Designing a minibinder against CheW

The target is the purine-binding chemotaxis protein CheW from Betaproteobacteria.

Target sequence: MAEFKPRGLVVWTLGPLRCALRVGVVERVVPAMELTPLPHAPGSVSGIVNVQGRVIAVIDMRARFGLPERDLQLGDQMLLAHTARRWIGFFVDAVQGVVDEPDQAMVPASDIGAPMSSIAGVVKLADGLILIQDLDRLLSGDEELDLDAALAEHES

Starting binder sequence: GAKEKFEKILEEFRKTGDVKLFFELLDEVYTDYMRKGKLTPEFFKAFEEVLEAFVDVAEERRRRQ

Co-folded model of the target and the binder:
Amino acid sequence: MAEFKPRGLVVWTLGPLRCALRVGVVERVVPAMELTPLPHAPGSVSGIVNVQGRVIAVIDMRARFGLPERDLQLGDQMLLAHTARRWIGFFVDAVQGVVDEPDQAMVPASDIGAPMSSIAGVVKLADGLILIQDLDRLLSGDEELDLDAALAEHES
Amino acid sequence: GAKEKFEKILEEFRKTGDVKLFFELLDEVYTDYMRKGKLTPEFFKAFEEVLEAFVDVAEERRRRQ
């Protein structure tokens, strides 16, 4: 963006974890909704939703972090965001709001196995720690190919 | 336990400043505990503590530059 990039972190919770995304990749936050199964999707994909005509794959973030399975509850929210490749969604326990991104150095994550491979940075605020996520690291190349195939099958 | 393993990882980071190695070792411990079904409240407390300490050490190292 030539003039301004949105600054800020959208903070959300998932079990004991506090995570964030840079506001520029977040499309919207919606109430959690039922998923449609997506046959042959990679295991990291919980299913799909249709939002205003757009089919969006929903990633199982709890499984990624090894958190216990949890049935959908009233009050759960879904983040809709974009990666370099596509829109994705994932359920969160709650969106806590938007905070300013601190000026302190962001610590780049290394390429390591899940669950830590998606961490783009760690930020310490007065009220605790936040794990900044890089959504481009959620799916492996093989998972991206499997998802592409499953979505193509769904559309046919 | 997890706290002792995390303290060793942090101590190595204090000595080397190697961010990539820190997260590689951190992920190994996390994955091991996840596979064993030991992601307990105590584990997450230790996990948060080591990451908070990591941020402090990283900032201290940057200021010394």

Every structure and effect described here is a computed prediction, and no binding has been measured.

Step 1. Problem: How is the L51P variant predicted to fare against the reference, meaning the best design so far, which here is the starting binder? Solution: It fares far worse. Leu51, in the binder's third helix, rests against the target's Val122 and Leu129, both hydrophobic strand residues. With proline there, no reliable bound arrangement emerges. Proline lacks the backbone NH needed for helical hydrogen bonding and has less reach than leucine, so it probably disturbs both the helix and the contact.

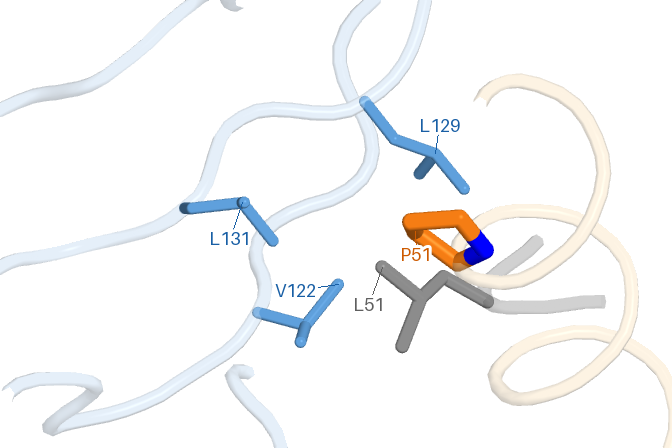
L51P beside the target's Val122, Leu129 and Leu131, with the old side chain in gray, the new one in orange and target residues in blue. Dashes in these pictures mark polar contacts in a single prediction; only those that persist from model to model count as bonds in the text.

Step 2. Problem: If F23W were the only difference from the reference, would predicted binding remain the same? Solution: No, it would decrease sharply. Phe23, in the binder's second helix, touches the target's Val122, whereas the tryptophan variant cannot be placed on the target with confidence. Both residues are aromatic, but tryptophan is larger and carries a polar NH. The likely explanation is that this spot cannot accommodate the bigger ring system.

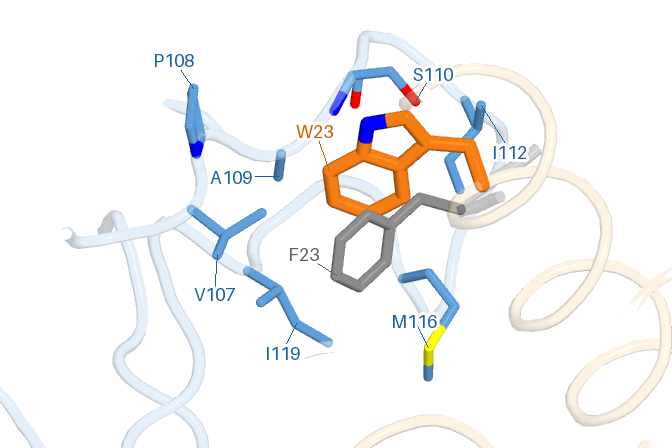
F23W laid onto the earlier design's pose, near target residues including Val107, Ala109, Ile112 and Met116.

Step 3. Problem: Does L39H weaken or strengthen the binder's modelled grip on the target? Solution: It weakens it greatly. Leu39 sits in the loop between the binder's second and third helices and lies against the target's Gly66. The histidine variant has no dependable docked position. Glycine has no side chain, so a neighbour can nestle right against its backbone. A branched, nonpolar leucine may do this better than a flat, polar ring.

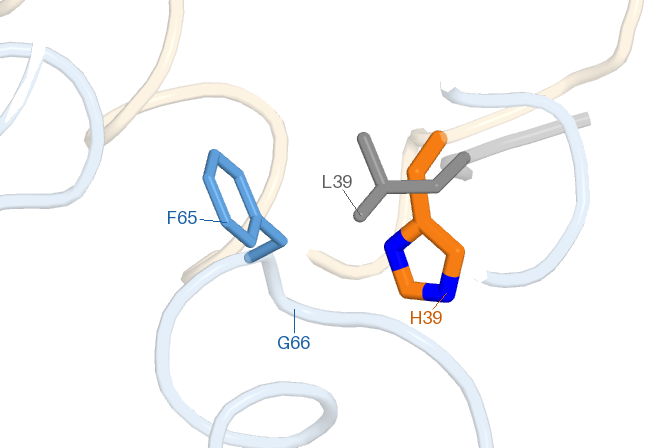
L39H beside the target's Phe65 and Gly66.

Step 4. Problem: Is E48I predicted to favour binding or disfavour it? Solution: It favours it. Glu48, in the binder's third helix, contacts the target's Leu129, and isoleucine keeps the same partner. The gain therefore seems to come from a better chemical match. Glutamate holds a charge that prefers water next to a hydrophobic side chain, while isoleucine offers that side chain a wholly nonpolar surface. E48I is carried forward, and this variant becomes the reference.

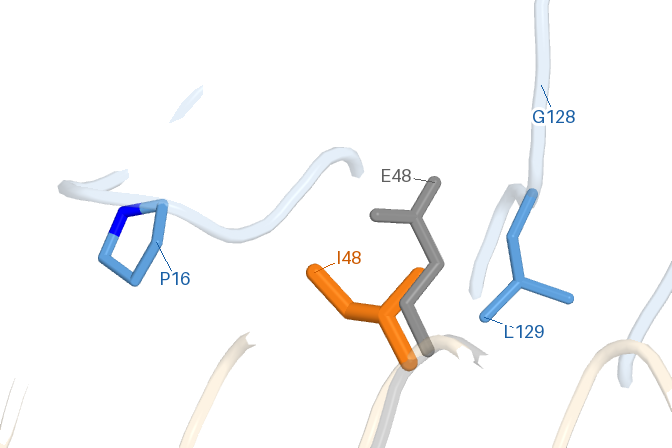
E48I near the target's Pro16, Gly128 and Leu129.

Step 5. Problem: Is the L26V variant predicted to bind the target more strongly? Solution: No, it appears to bind far more weakly. Leu26, in the binder's second helix, has no consistent contact with the target in the reference, yet with valine the complex becomes uncertain. The contacts do not explain this. Valine is shorter and less suited to helices, so it may unsettle the binder's own structure.

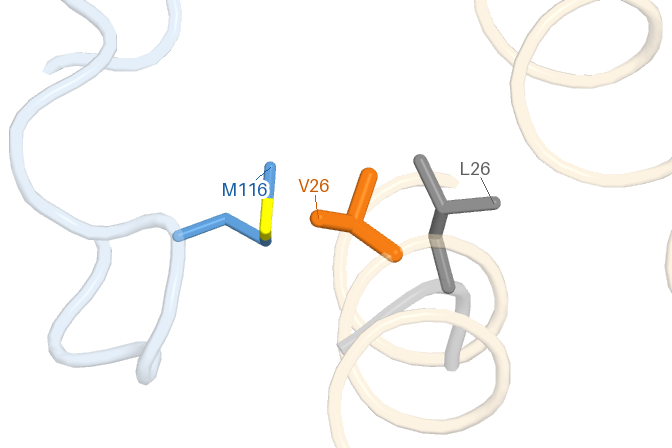
L26V laid onto the earlier design's pose, near the target's Met116.

Step 6. Problem: Is E52K worth making? Solution: Probably not; binding is predicted to fall steeply. Glu52, in the binder's third helix, lies against the target's Lys124 and Leu129. Lysine still touches Leu129 but no longer Lys124, and the binder's Ile48 loses its own contact with Leu129. The mutation replaces a negative charge with a positive one beside a target lysine. Repulsion plausibly shifts this stretch of helix, which would also account for the loss at Ile48.

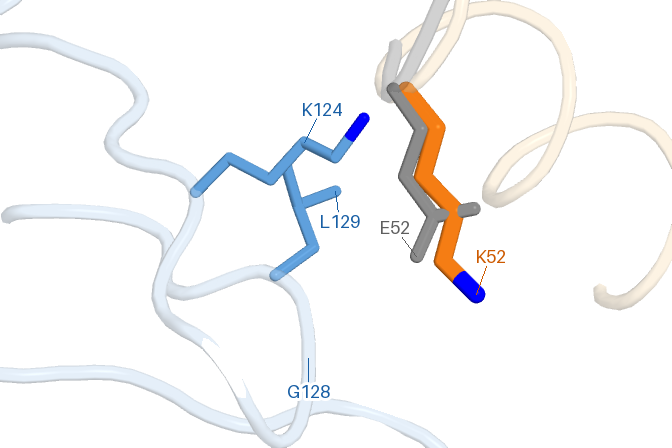
E52K near the target's Lys124, Gly128 and Leu129.

Step 7. Problem: How does the F44T variant compare with the reference in the predictions? Solution: It fares much worse. Phe44, in the binder's third helix, fits against a nonpolar cluster formed by the target's Pro16, Leu17 and Leu67. With threonine, the binder finds no convincing position on the target. A small side chain bearing a hydroxyl probably cannot span that cluster, leaving empty the space that the ring fills.

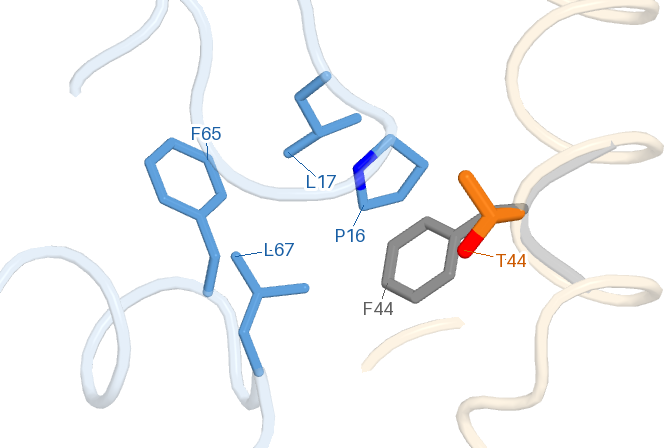
F44T laid onto the earlier design's pose, near the target's Pro16, Leu17, Phe65 and Leu67.

Step 8. Problem: With Y30K as the only change, would predicted binding stay the same? Solution: No, it would drop a long way. Tyr30, in the binder's second helix, hydrogen bonds to the backbone of the target's Phe65 and presses against Phe65 and Met116. Lysine retains only the side-by-side contact with Phe65. Other contacts rearrange: the binder's Lys20 replaces Phe23 at the target's Ile112, and its Ile48 replaces Phe44 at the target's Leu17. Tyrosine seems to hold the binder in register by pairing a broad ring with a well-placed hydrogen bond, which a flexible, charged chain does not reproduce.

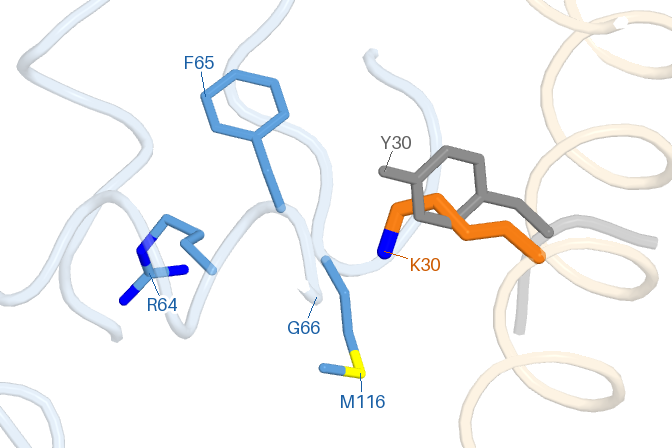
Y30K near the target's Arg64, Phe65, Gly66 and Met116.

Step 9. Problem: Does K20R loosen or tighten the predicted grip? Solution: It loosens it considerably. Lys20, in the binder's second helix, only grazes the target's Asp111, and the arginine variant yields no trustworthy complex. Arginine keeps the positive charge, though its tip is broader and flatter. So faint a contact does not account for so large an effect.

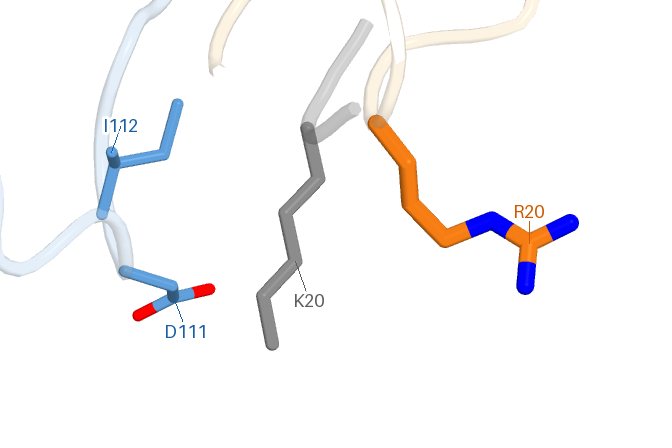
K20R laid onto the earlier design's pose, near the target's Asp111 and Ile112.

Step 10. Problem: Does R62Q favour or disfavour computed binding? Solution: Neither, it seems. Arg62, near the end of the binder's third helix, hydrogen bonds to the target's Gln104, while the shorter glutamine makes no lasting contact. The bond apparently contributes little, perhaps because water can satisfy polar groups at the edge of an interface just as well. The reference keeps Arg62.

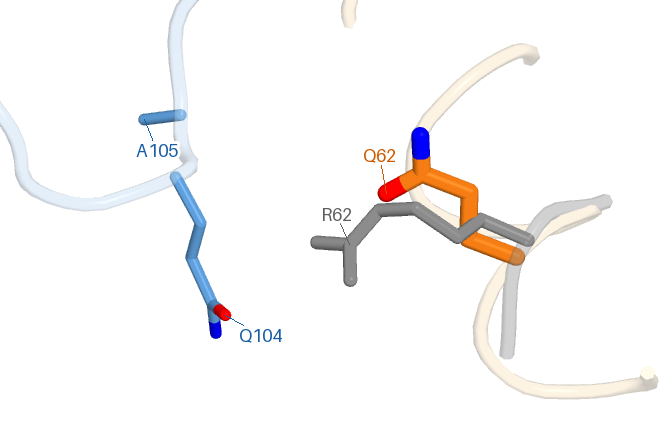
R62Q near the target's Gln104 and Ala105.

Step 11. Problem: Is the D27S variant expected to bind more strongly? Solution: Yes, it appears to. Asp27, in the binder's second helix, touches the target's Ala114 and Pro115 and hydrogen bonds to the backbone of Met116. Serine gives these up and bonds to the backbone of Gly113 in the same loop. Meanwhile the binder's Leu26 gains contact with the target's Met116, and its Ala58 with Val107. A small, neutral side chain may let the binder settle closer without burying a charge, and its hydroxyl can donate a hydrogen bond as well as accept one. D27S joins E48I in the new reference.

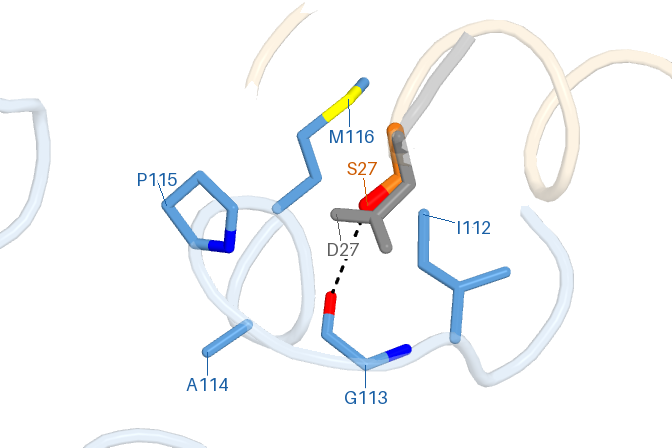
D27S beside the target loop from Ile112 to Met116, including Gly113.

Step 12. Problem: Is T31S worth making? Solution: Not for binding; no change is expected. Thr31, in the binder's second helix, brushes the target's Ala114 and Pro115, and serine does likewise. The binder's Met34 picks up a contact with the target's Phe65, without evident benefit. Threonine's extra methyl group seems to matter little here, and the reference stays as it is.

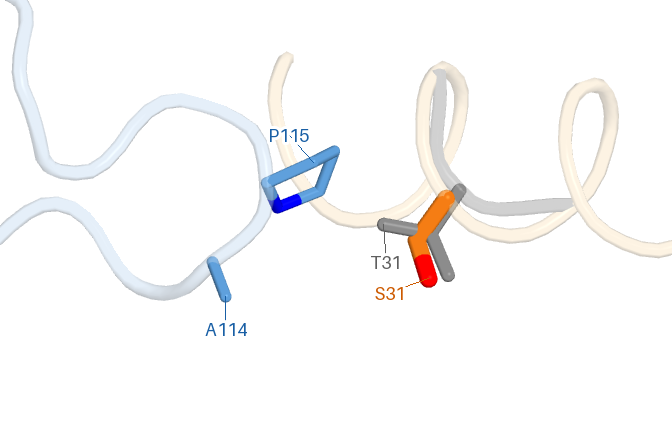
T31S near the target's Ala114 and Pro115.

Step 13. Problem: How is the P41E variant predicted to fare against the reference? Solution: About equally. Position 41 lies near the start of the binder's third helix, and neither proline nor glutamate engages the target consistently. Both residues are common at the beginning of a helix, which may be why such a marked chemical change is tolerated. The mutation is not kept.

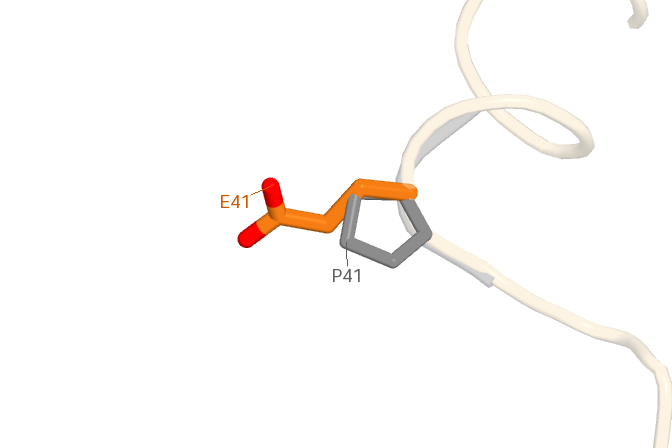
P41E, with no target residue close enough to be drawn.

Step 14. Problem: If E24Q alone were changed, would predicted binding remain the same? Solution: Yes, roughly. Glu24, in the binder's second helix, skims the target's Ile112, while glutamine skims Asp111. The binder's Lys20 also moves against Asp111 and forms a salt bridge with it, possibly because a competing negative charge is gone. A salt bridge near the rim may gain little over solvation by water. Glu24 stays in the reference.

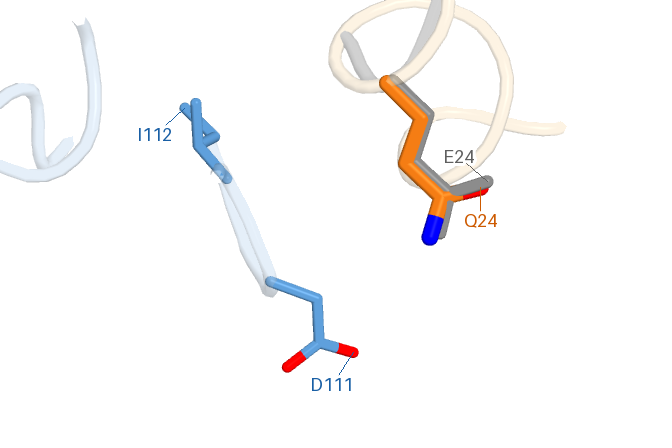
E24Q near the target's Asp111 and Ile112.

Step 15. Problem: Does F23L weaken or strengthen the modelled grip? Solution: It weakens it. In the current reference, the binder's Phe23 nestles among the target's Ala109, Ile112, Met116 and Val122. Leucine reaches only Ala109 and Ile112, and the binder's Ala58 loses touch with the target's Val107. Together with step 2, this suggests a site with a preferred size: leucine underfills it, tryptophan overfills it, and phenylalanine fits.

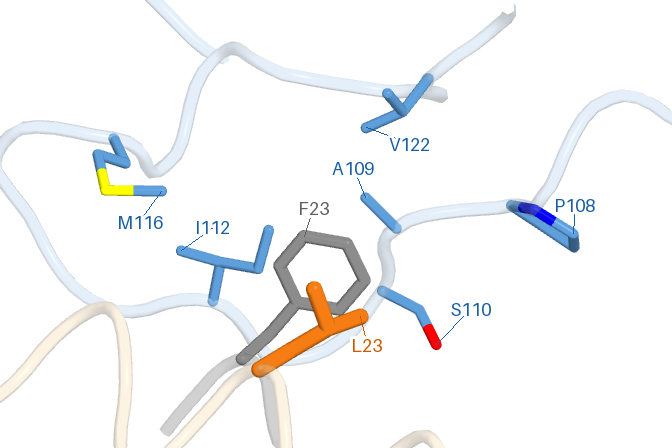
F23L near target residues including Ala109, Ile112, Met116 and Val122.

Step 16. Problem: Is E59D predicted to favour binding or disfavour it? Solution: Neither, apparently. Glu59, in the binder's third helix, makes only glancing contact with the target's Gln104, as does aspartate. Shortening the side chain while keeping its charge seems unimportant at this edge, and the reference is unchanged.

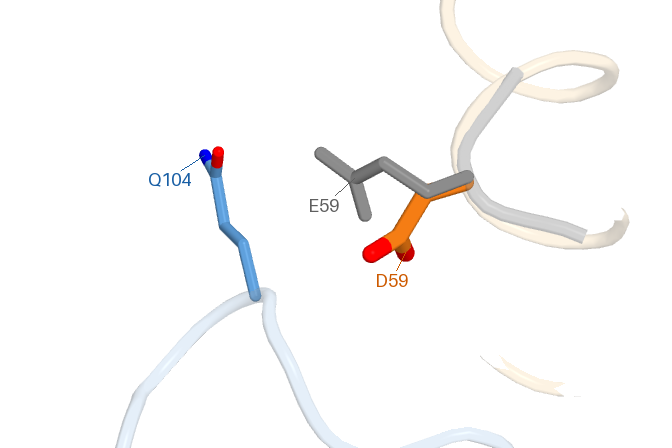
E59D near the target's Gln104.

The best design overall carries D27S+E48I. It is predicted to bind far better than the starting binder, and its interface is modelled with confidence.

Final binder sequence: GAKEKFEKILEEFRKTGDVKLFFELLSEVYTDYMRKGKLTPEFFKAFIEVLEAFVDVAEERRRRQ

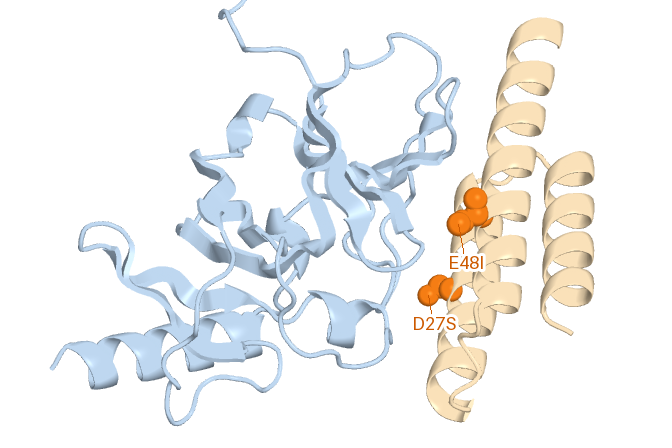
The final complex, with the target in pale blue, the binder in pale orange and the side chains changed by D27S+E48I as orange spheres.

The predictions favour a binder whose second and third helices present well-fitted nonpolar side chains to CheW. Position 23 suits phenylalanine, set among the target's Ala109, Ile112, Met116 and Val122. Position 44 suits a large hydrophobic ring against Pro16, Leu17 and Leu67. Isoleucine at 48 and leucine at 51 cover the target's Leu129, while leucines at 26 and 39 meet Met116 and Gly66. The binder's Phe47, Phe54 and Val55 extend this surface in the model, though none is tested by mutation.

The favoured polar residues are closely matched to their partners. Tyrosine at 30 bonds to the backbone of the target's Phe65, and a small, neutral serine at 27 bonds to that of Gly113. Acidic residues face the target's Lys124: Glu52, and the untested Asp56, which forms a salt bridge with it. Lysine is preferred to arginine at 20, for reasons that remain unclear.

The predictions argue against proline at 51, a larger or smaller side chain at 23, smaller ones at 26 or 44, histidine at 39, and lysine at 30 or 52. Binder positions 24, 31, 41, 59 and 62 tolerate the mutations tried, but show no predicted gain from them.